# Side-chain changes in a minibinder against a ribosomal subunit interface protein

The target was a ribosomal subunit interface protein from an unclassified Candidatus Dependentiae bacterium; the sequence used may represent one domain of it. The site spanned helices, strands and adjoining loops, and mixed aromatic side chains with several acidic ones.

Target sequence: MQHRIFFGGCERTKVFDDHLNEQLKKIERFLEAEPSPRIIEVNVHFHAPRSLYEVRARVKTRNYDCFAEHSGTDYYAEVNEVVDRLYTQLRNQNQKINQQHKRGCDKTCRAQAAEELVHYDILEDNDEV

Starting binder, 68 residues: LEMLKEKIHFLQFQHKSLMPYLQRVKAQLRAAGGRSPRLKRKIRDAEEEGSEMQHQIHRLQKMYRALA

Backbone model:
Amino acid sequence: MQHRIFFGGCERTKVFDDHLNEQLKKIERFLEAEPSPRIIEVNVHFHAPRSLYEVRARVKTRNYDCFAEHSGTDYYAEVNEVVDRLYTQLRNQNQKINQQHKRGCDKTCRAQAAEELVHYDILEDNDEV
Amino acid sequence: LEMLKEKIHFLQFQHKSLMPYLQRVKAQLRAAGGRSPRLKRKIRDAEEEGSEMQHQIHRLQKMYRALA
């Protein structure tokens, strides 16, 4: 998977970079079965006059083309919101694709109530605030 | 001189963004019963980064006062 991460008007830090990469793993796991190319592009821009961060992200694969953006004063929270919006778009587009295809695989995965428990990991990974 | 002032403001704002994140991770650790090495690492990294930002802010503020 190709990651294209850009920072404008601001500098990346270790803590933010680790947070961003952790959030992007949710997208990567969703796209695990997708053929190449798989591109995630993230742009983080700080508007010094307005003291605002703008986070934009796009996911582009053969089957998906999703875009989200959010602005605010807390770019950790902006990343969370953008990634959550991308994930929601991916799920919605995946449902449309599955309706067009005669595939039942994802039903089995969901039926593992097992998703389990993912509830605890999701809370830890999903800093949506 | 003006560039120095802008650098100070940027670092102050960056530190301001880091603090809510740190509080959210601390809250997650409390919810996990204080027993997550992964969350403890995140807290340590964020506290170290915040301390470094504060030191740099103080140094730049001293420079600014000396030049102004």

In the starting model, binder helix 1 lay against the target's Phe46, Tyr53, Tyr75 and Tyr76, while helix 2 offered charged side chains to the target's Thr13, Lys14 and Glu22. All structures here were predicted, and every verdict on binding was computed from them rather than measured.

Each design was made from the best one so far, the incumbent, and compared with it. Changes were carried forward only when they improved on the incumbent.

## Design 1: F13N, S17D and D45K

On binder helix 1, Phe13 rested against the target's Phe46, Ser51, Tyr53 and Thr73, while Ser17 hydrogen-bonded to the backbone of target Thr73 and touched Tyr75. On helix 2, Asp45 formed a salt bridge with target Lys14, close to the like-charged Asp18.

Replacing all three was computed to be strongly unfavorable, and the binder could no longer be placed reliably. Lost packing at position 13 or a new negative charge near target Asp74 may have contributed, but the effects could not be separated.

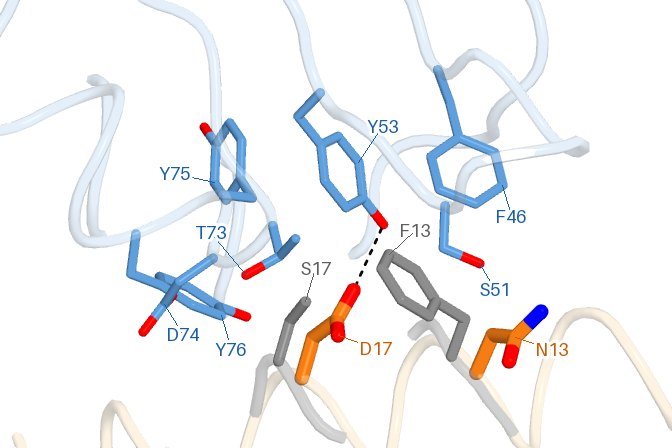
S17D and F13N are shown with old side chains in gray, new ones in orange, and target residues, including Phe46, Tyr53, Asp74 and Tyr75, in blue. These views use one predicted model apiece and draw its polar contacts as dashes; the description keeps to bonds found in a majority of the models.

## Design 2: Q14I

The binder's Gln14, on helix 1, hydrogen-bonded to target Tyr75 and to the backbone of target Glu11. Isoleucine in its place was expected to hurt. It lay against the target's Tyr53 and Tyr75, but a hydrocarbon side chain cannot form hydrogen bonds, and the added packing probably failed to repay their loss.

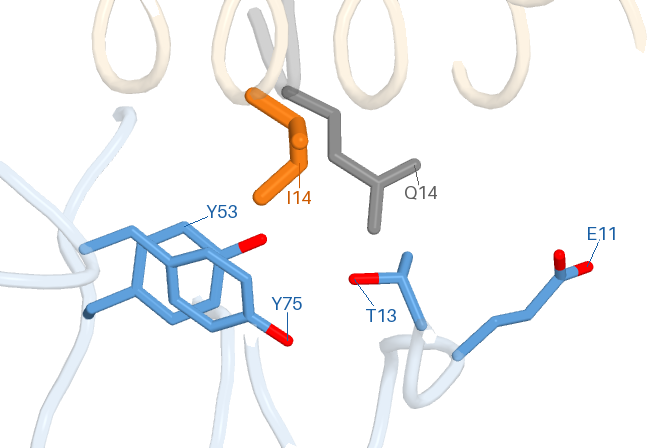
Q14I is shown with target Glu11, Thr13, Tyr53 and Tyr75.

## Design 3: P20Y

Pro20, in binder helix 1, only grazed target Asp74. Changing it to tyrosine made no appreciable difference to the prediction. The large ring found no further partner, and the binder's Leu18 merely traded target Tyr76 for Val15.

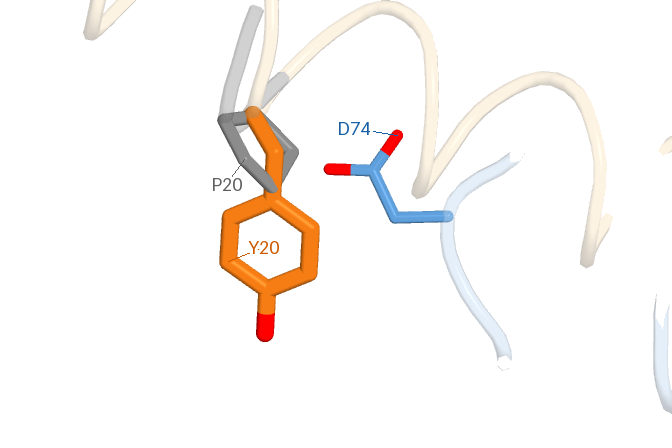
P20Y appears beside target Asp74.

## Design 4: Y21Q

Tyr21 of binder helix 1 nestled among the target's Val15, His19 and Tyr76. Glutamine was expected to hurt badly, and no dependable bound arrangement emerged. A flexible, polar amide was presumably a poor substitute for a broad ring on this largely nonpolar patch.

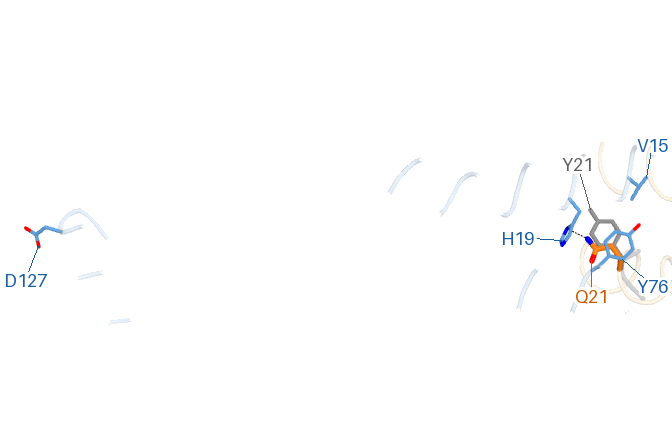
Y21Q is drawn with target Val15, His19 and Tyr76.

## Design 5: Q28R

Gln28, farther along binder helix 1, had no consistent partner. Arginine there was computed to be neutral. It hydrogen-bonded to the backbone of target Asp125 and Asn126 and leaned on the latter, but these residues lay near the chain's end, which may have been too mobile to offer much grip.

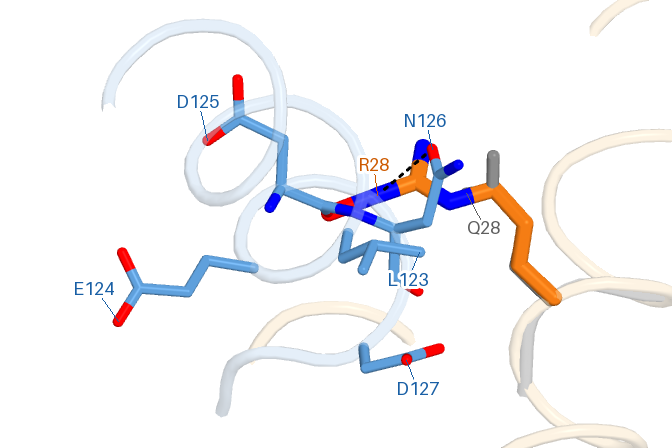
Q28R is shown near the target segment from Leu123 to Asp127.

## Design 6: E49F

Glu49, on binder helix 2, touched the target's Thr13 and Val15, hydrogen-bonding to the former and to the backbone of the latter. Phenylalanine was computed to be highly unfavorable, leaving the binder's position uncertain. The ring may have been too bulky so near the target backbone, although this design alone could not distinguish crowding from the loss of hydrogen bonds.

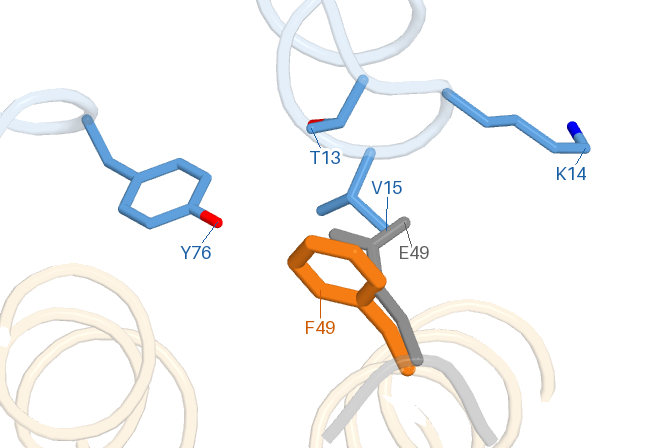
E49F appears with target Thr13, Lys14, Val15 and Tyr76.

## Design 7: F10I

Phe10, on binder helix 1, sat against the target's Cys10 and Phe46. Isoleucine was expected to help greatly, and this design became the incumbent.

Ile10 kept both partners and added target Gly9. The binder's neighboring His9 now met target Phe46 and Ala48 and hydrogen-bonded to the Ala48 backbone, although binder Phe13 and Leu18 gave up some packing. The smaller side chain plausibly let this end of the helix settle more snugly.

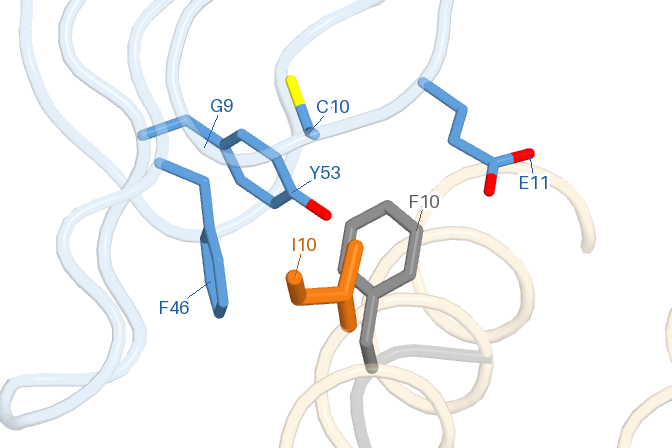
F10I is shown among target Gly9, Cys10, Glu11, Phe46 and Tyr53.

## Design 8: F13M

In the new incumbent, binder Phe13 touched target Phe46 and Ser51 and shared a backbone hydrogen bond with target Tyr53. Methionine was expected neither to help nor to hurt. It lay against all three residues, while binder His9 lost its hold on target Ala48. An aromatic ring seemed unnecessary here.

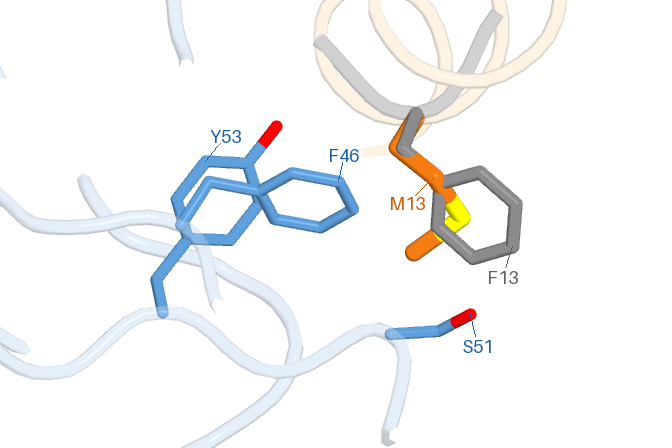
F13M is drawn beside target Phe46, Ser51 and Tyr53.

## Design 9: I43V

Ile43, on binder helix 2, made no lasting contact with the target. Shortening it to valine left the prediction essentially unchanged. Binder Ser17 gained a hydrogen bond to the backbone of target Tyr75, but the valine stayed out of the interface, which probably explained the indifference.

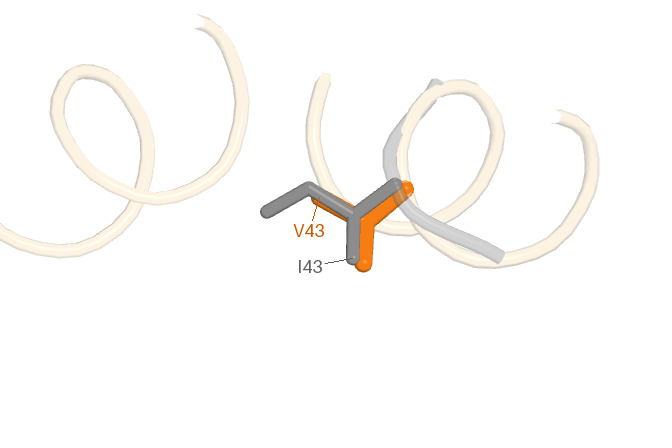
I43V is shown with no target residue near enough to draw.

## Design 10: I10M, F13M and Q56R

Binder Ile10 contacted target Gly9, Cys10 and Phe46, and binder Phe13 contacted target Phe46, Ser51 and Tyr53. Gln56, on binder helix 2, had no regular partner. Together the three changes were computed to be favorable, and all passed into the incumbent.

Met10 lay along the target's Gly9, Cys10 and Glu11, Met13 preserved the phenylalanine's contacts, and Arg56 formed a salt bridge with target Glu11. Binder His9 lost its contacts with target Ala48. Since F13M alone had been neutral, the gain may have come from engaging the loop around Glu11, but neither Met10 nor Arg56 was tested separately.

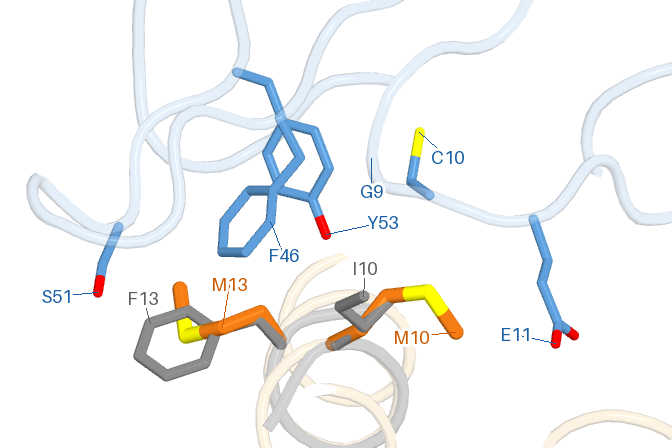
I10M and F13M appear with target Gly9, Cys10, Glu11, Phe46, Ser51 and Tyr53.

## Design 11: E49A

The binder's Glu49 still touched target Thr13 and Val15, with hydrogen bonds to Thr13 and the backbone of Lys14 and Val15. Trimming it to alanine was computed to be neutral. Only a glancing contact with Val15 remained, so the hydrogen bonds apparently brought little net benefit, perhaps because a carboxylate is costly to remove from water. Bulk thus became the likelier explanation for the result with E49F.

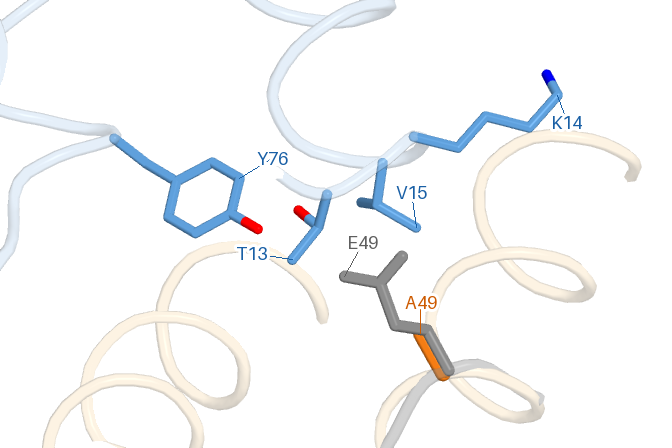
E49A is shown with target Thr13, Lys14, Val15 and Tyr76.

## Design 12: Y21F

This change removed the hydroxyl from binder Tyr21, which lay against target Val15, His19 and Tyr76. The design came out level with the incumbent. Phenylalanine retained all three contacts, and the contrast with Y21Q suggested that the ring was the part that mattered.

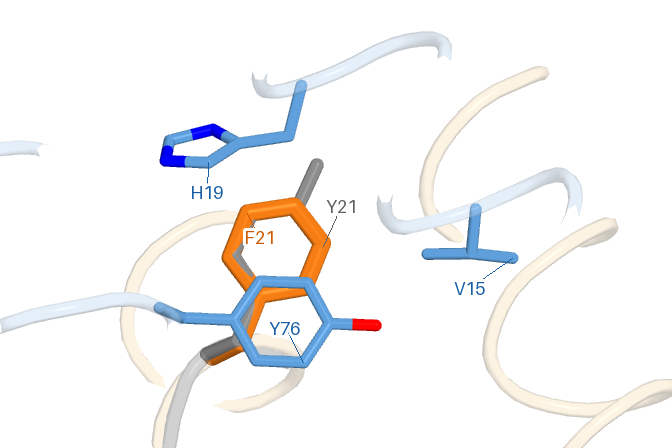
Y21F is drawn among target Val15, His19 and Tyr76.

## Design 13: P20A

Binder Pro20 still made only marginal contact with target Asp74. Alanine was expected to help, and it joined the incumbent.

Ala20 itself hardly reached Asp74, but binder Ser17 now rested against that residue and binder Leu18 met target Val15. The backbone hydrogen bond between binder Met13 and target Tyr53 disappeared. Proline disrupts a helix whereas alanine suits one, so helix 1 may have seated better. Tyrosine had also removed the proline, without benefit, so alanine's small size and stronger helical preference, or the intervening changes, probably mattered too.

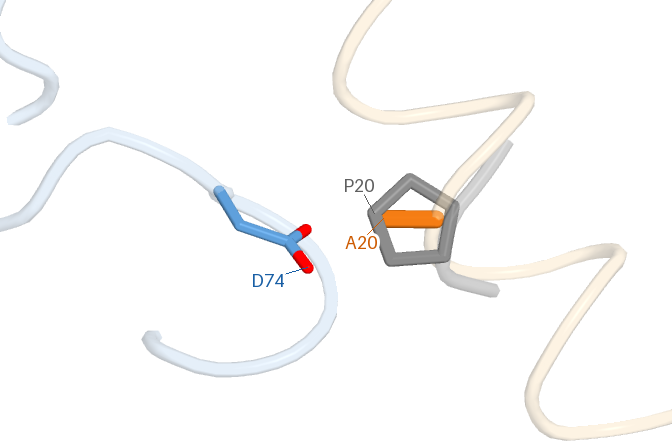
P20A is shown next to target Asp74.

## Design 14: R38H

Arg38, on binder helix 2, formed a salt bridge with target Glu22. Histidine was computed to be neither favorable nor unfavorable. It hydrogen-bonded to the same glutamate, which may have sufficed while binder Lys42 still supplied a positive charge.

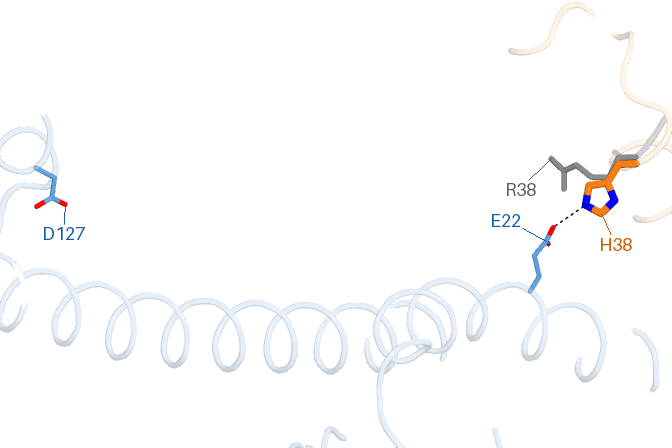
R38H appears with target Glu22 and Asp127.

## Design 15: K7E

Lys7, early in binder helix 1, paired with target Glu11. Reversing its charge had no clear computed effect, even though two acidic groups now lay close together. The contacts did not explain this tolerance, though binder Arg56 remained paired with Glu11.

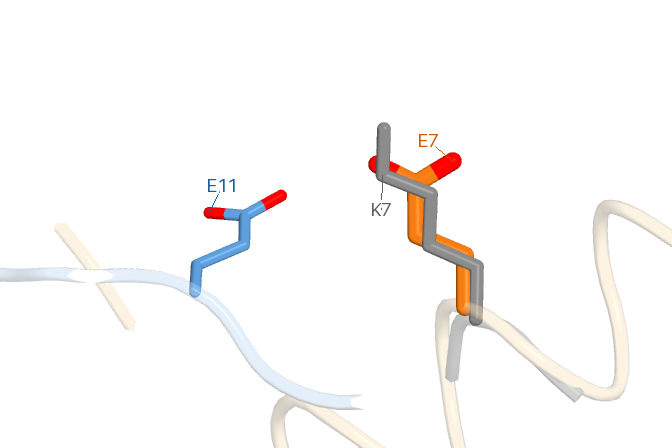
K7E is drawn beside target Glu11.

## Design 16: M13R

Binder Met13 rested on target Phe46 and Ser51. Arginine was expected to serve about equally well. It kept only Phe46, and the binder also lost the contacts of His9 with target Phe46 and Ser51 and the backbone hydrogen bond of Gln14 with target Tyr53. Arginine's long hydrocarbon stem may have stood in for methionine.

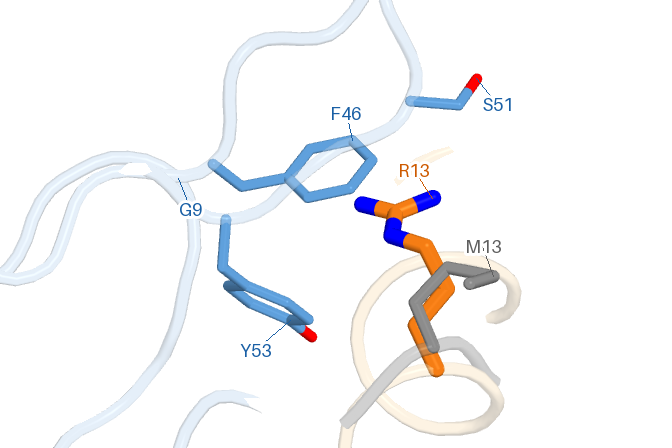
M13R is shown with target Gly9, Phe46, Ser51 and Tyr53.

## Design 17: Y21F

Binder Tyr21, still against target Val15, His19 and Tyr76, was changed to phenylalanine with Ala20 now beside it. The change was again computed to be neutral. The same contacts persisted, reinforcing the inference that the hydroxyl was dispensable.

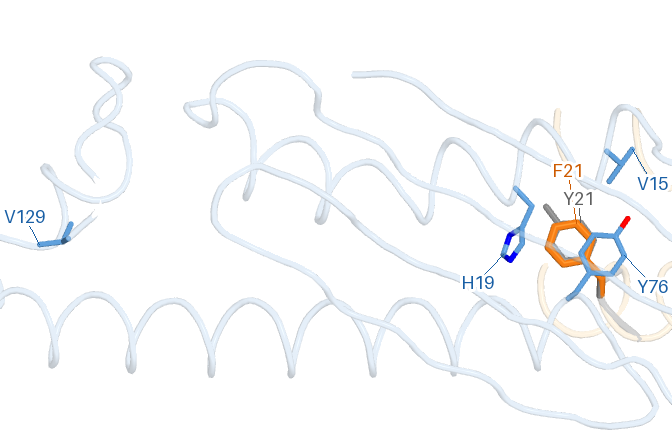
Y21F appears with target Val15, His19, Tyr76 and Val129.

## Design 18: M13F, Y21F and K42M

Binder Met13 touched target Phe46 and Ser51, binder Tyr21 touched target Val15, His19 and Tyr76, and Lys42 on binder helix 2 paired with target Glu22. The combination was expected to make little difference, and the incumbent stayed.

Both phenylalanines kept the existing packing, and hydrogen bonds involving backbone returned between binder Phe13 and target Tyr53 and between binder His9 and target Ala48. Met42 found no partner, binder Arg38 also parted from Glu22, and binder Glu49 lost its bond to the backbone of target Lys14. Either the salt bridges contributed little, or gains elsewhere masked their loss.

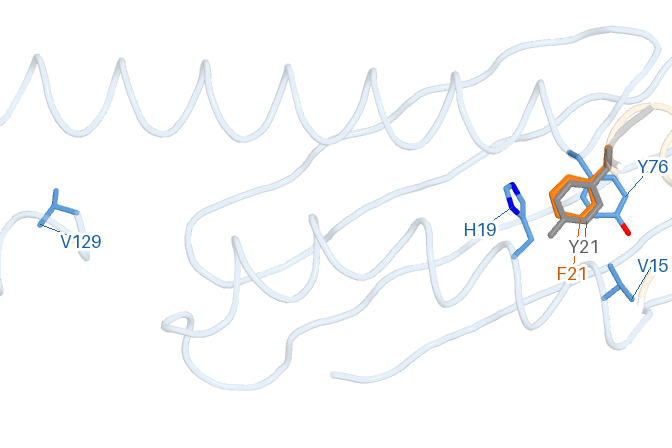
Y21F is shown near target Val15, His19, Tyr76 and Val129.

## The resulting binder: F10M, F13M, P20A and Q56R

Design 13 was the best overall. It was computed to be far more favorable than the start, and its interface was predicted with confidence.

Final sequence: LEMLKEKIHMLQMQHKSLMAYLQRVKAQLRAAGGRSPRLKRKIRDAEEEGSEMQHRIHRLQKMYRALA

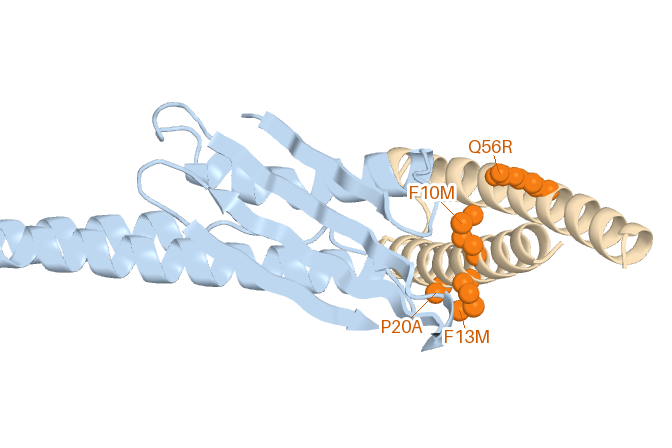
The whole final complex is shown with the target in pale blue, the binder in pale orange, and the side chains that differ from the start as orange spheres.

The predictions favored an interface carried mainly by binder helix 1. They called for an aromatic ring at position 21, against target Val15, His19 and Tyr76, and a hydrogen-bonding glutamine at 14, between target Glu11 and Tyr75. At binder position 10, beside target Gly9 and Cys10, they preferred an aliphatic side chain to phenylalanine: isoleucine alone, or methionine together with Met13 and an Arg56 that paired with target Glu11. Alanine was preferred to proline at position 20.

Binder position 13 accepted phenylalanine, methionine or arginine, all long enough to reach target Phe46, and the salt bridges from positions 7 and 38 were individually replaceable. The predictions argued against glutamine at 21, isoleucine at 14, the combination of F13N, S17D and D45K, and a bulky ring at 49, where either glutamate or alanine fitted.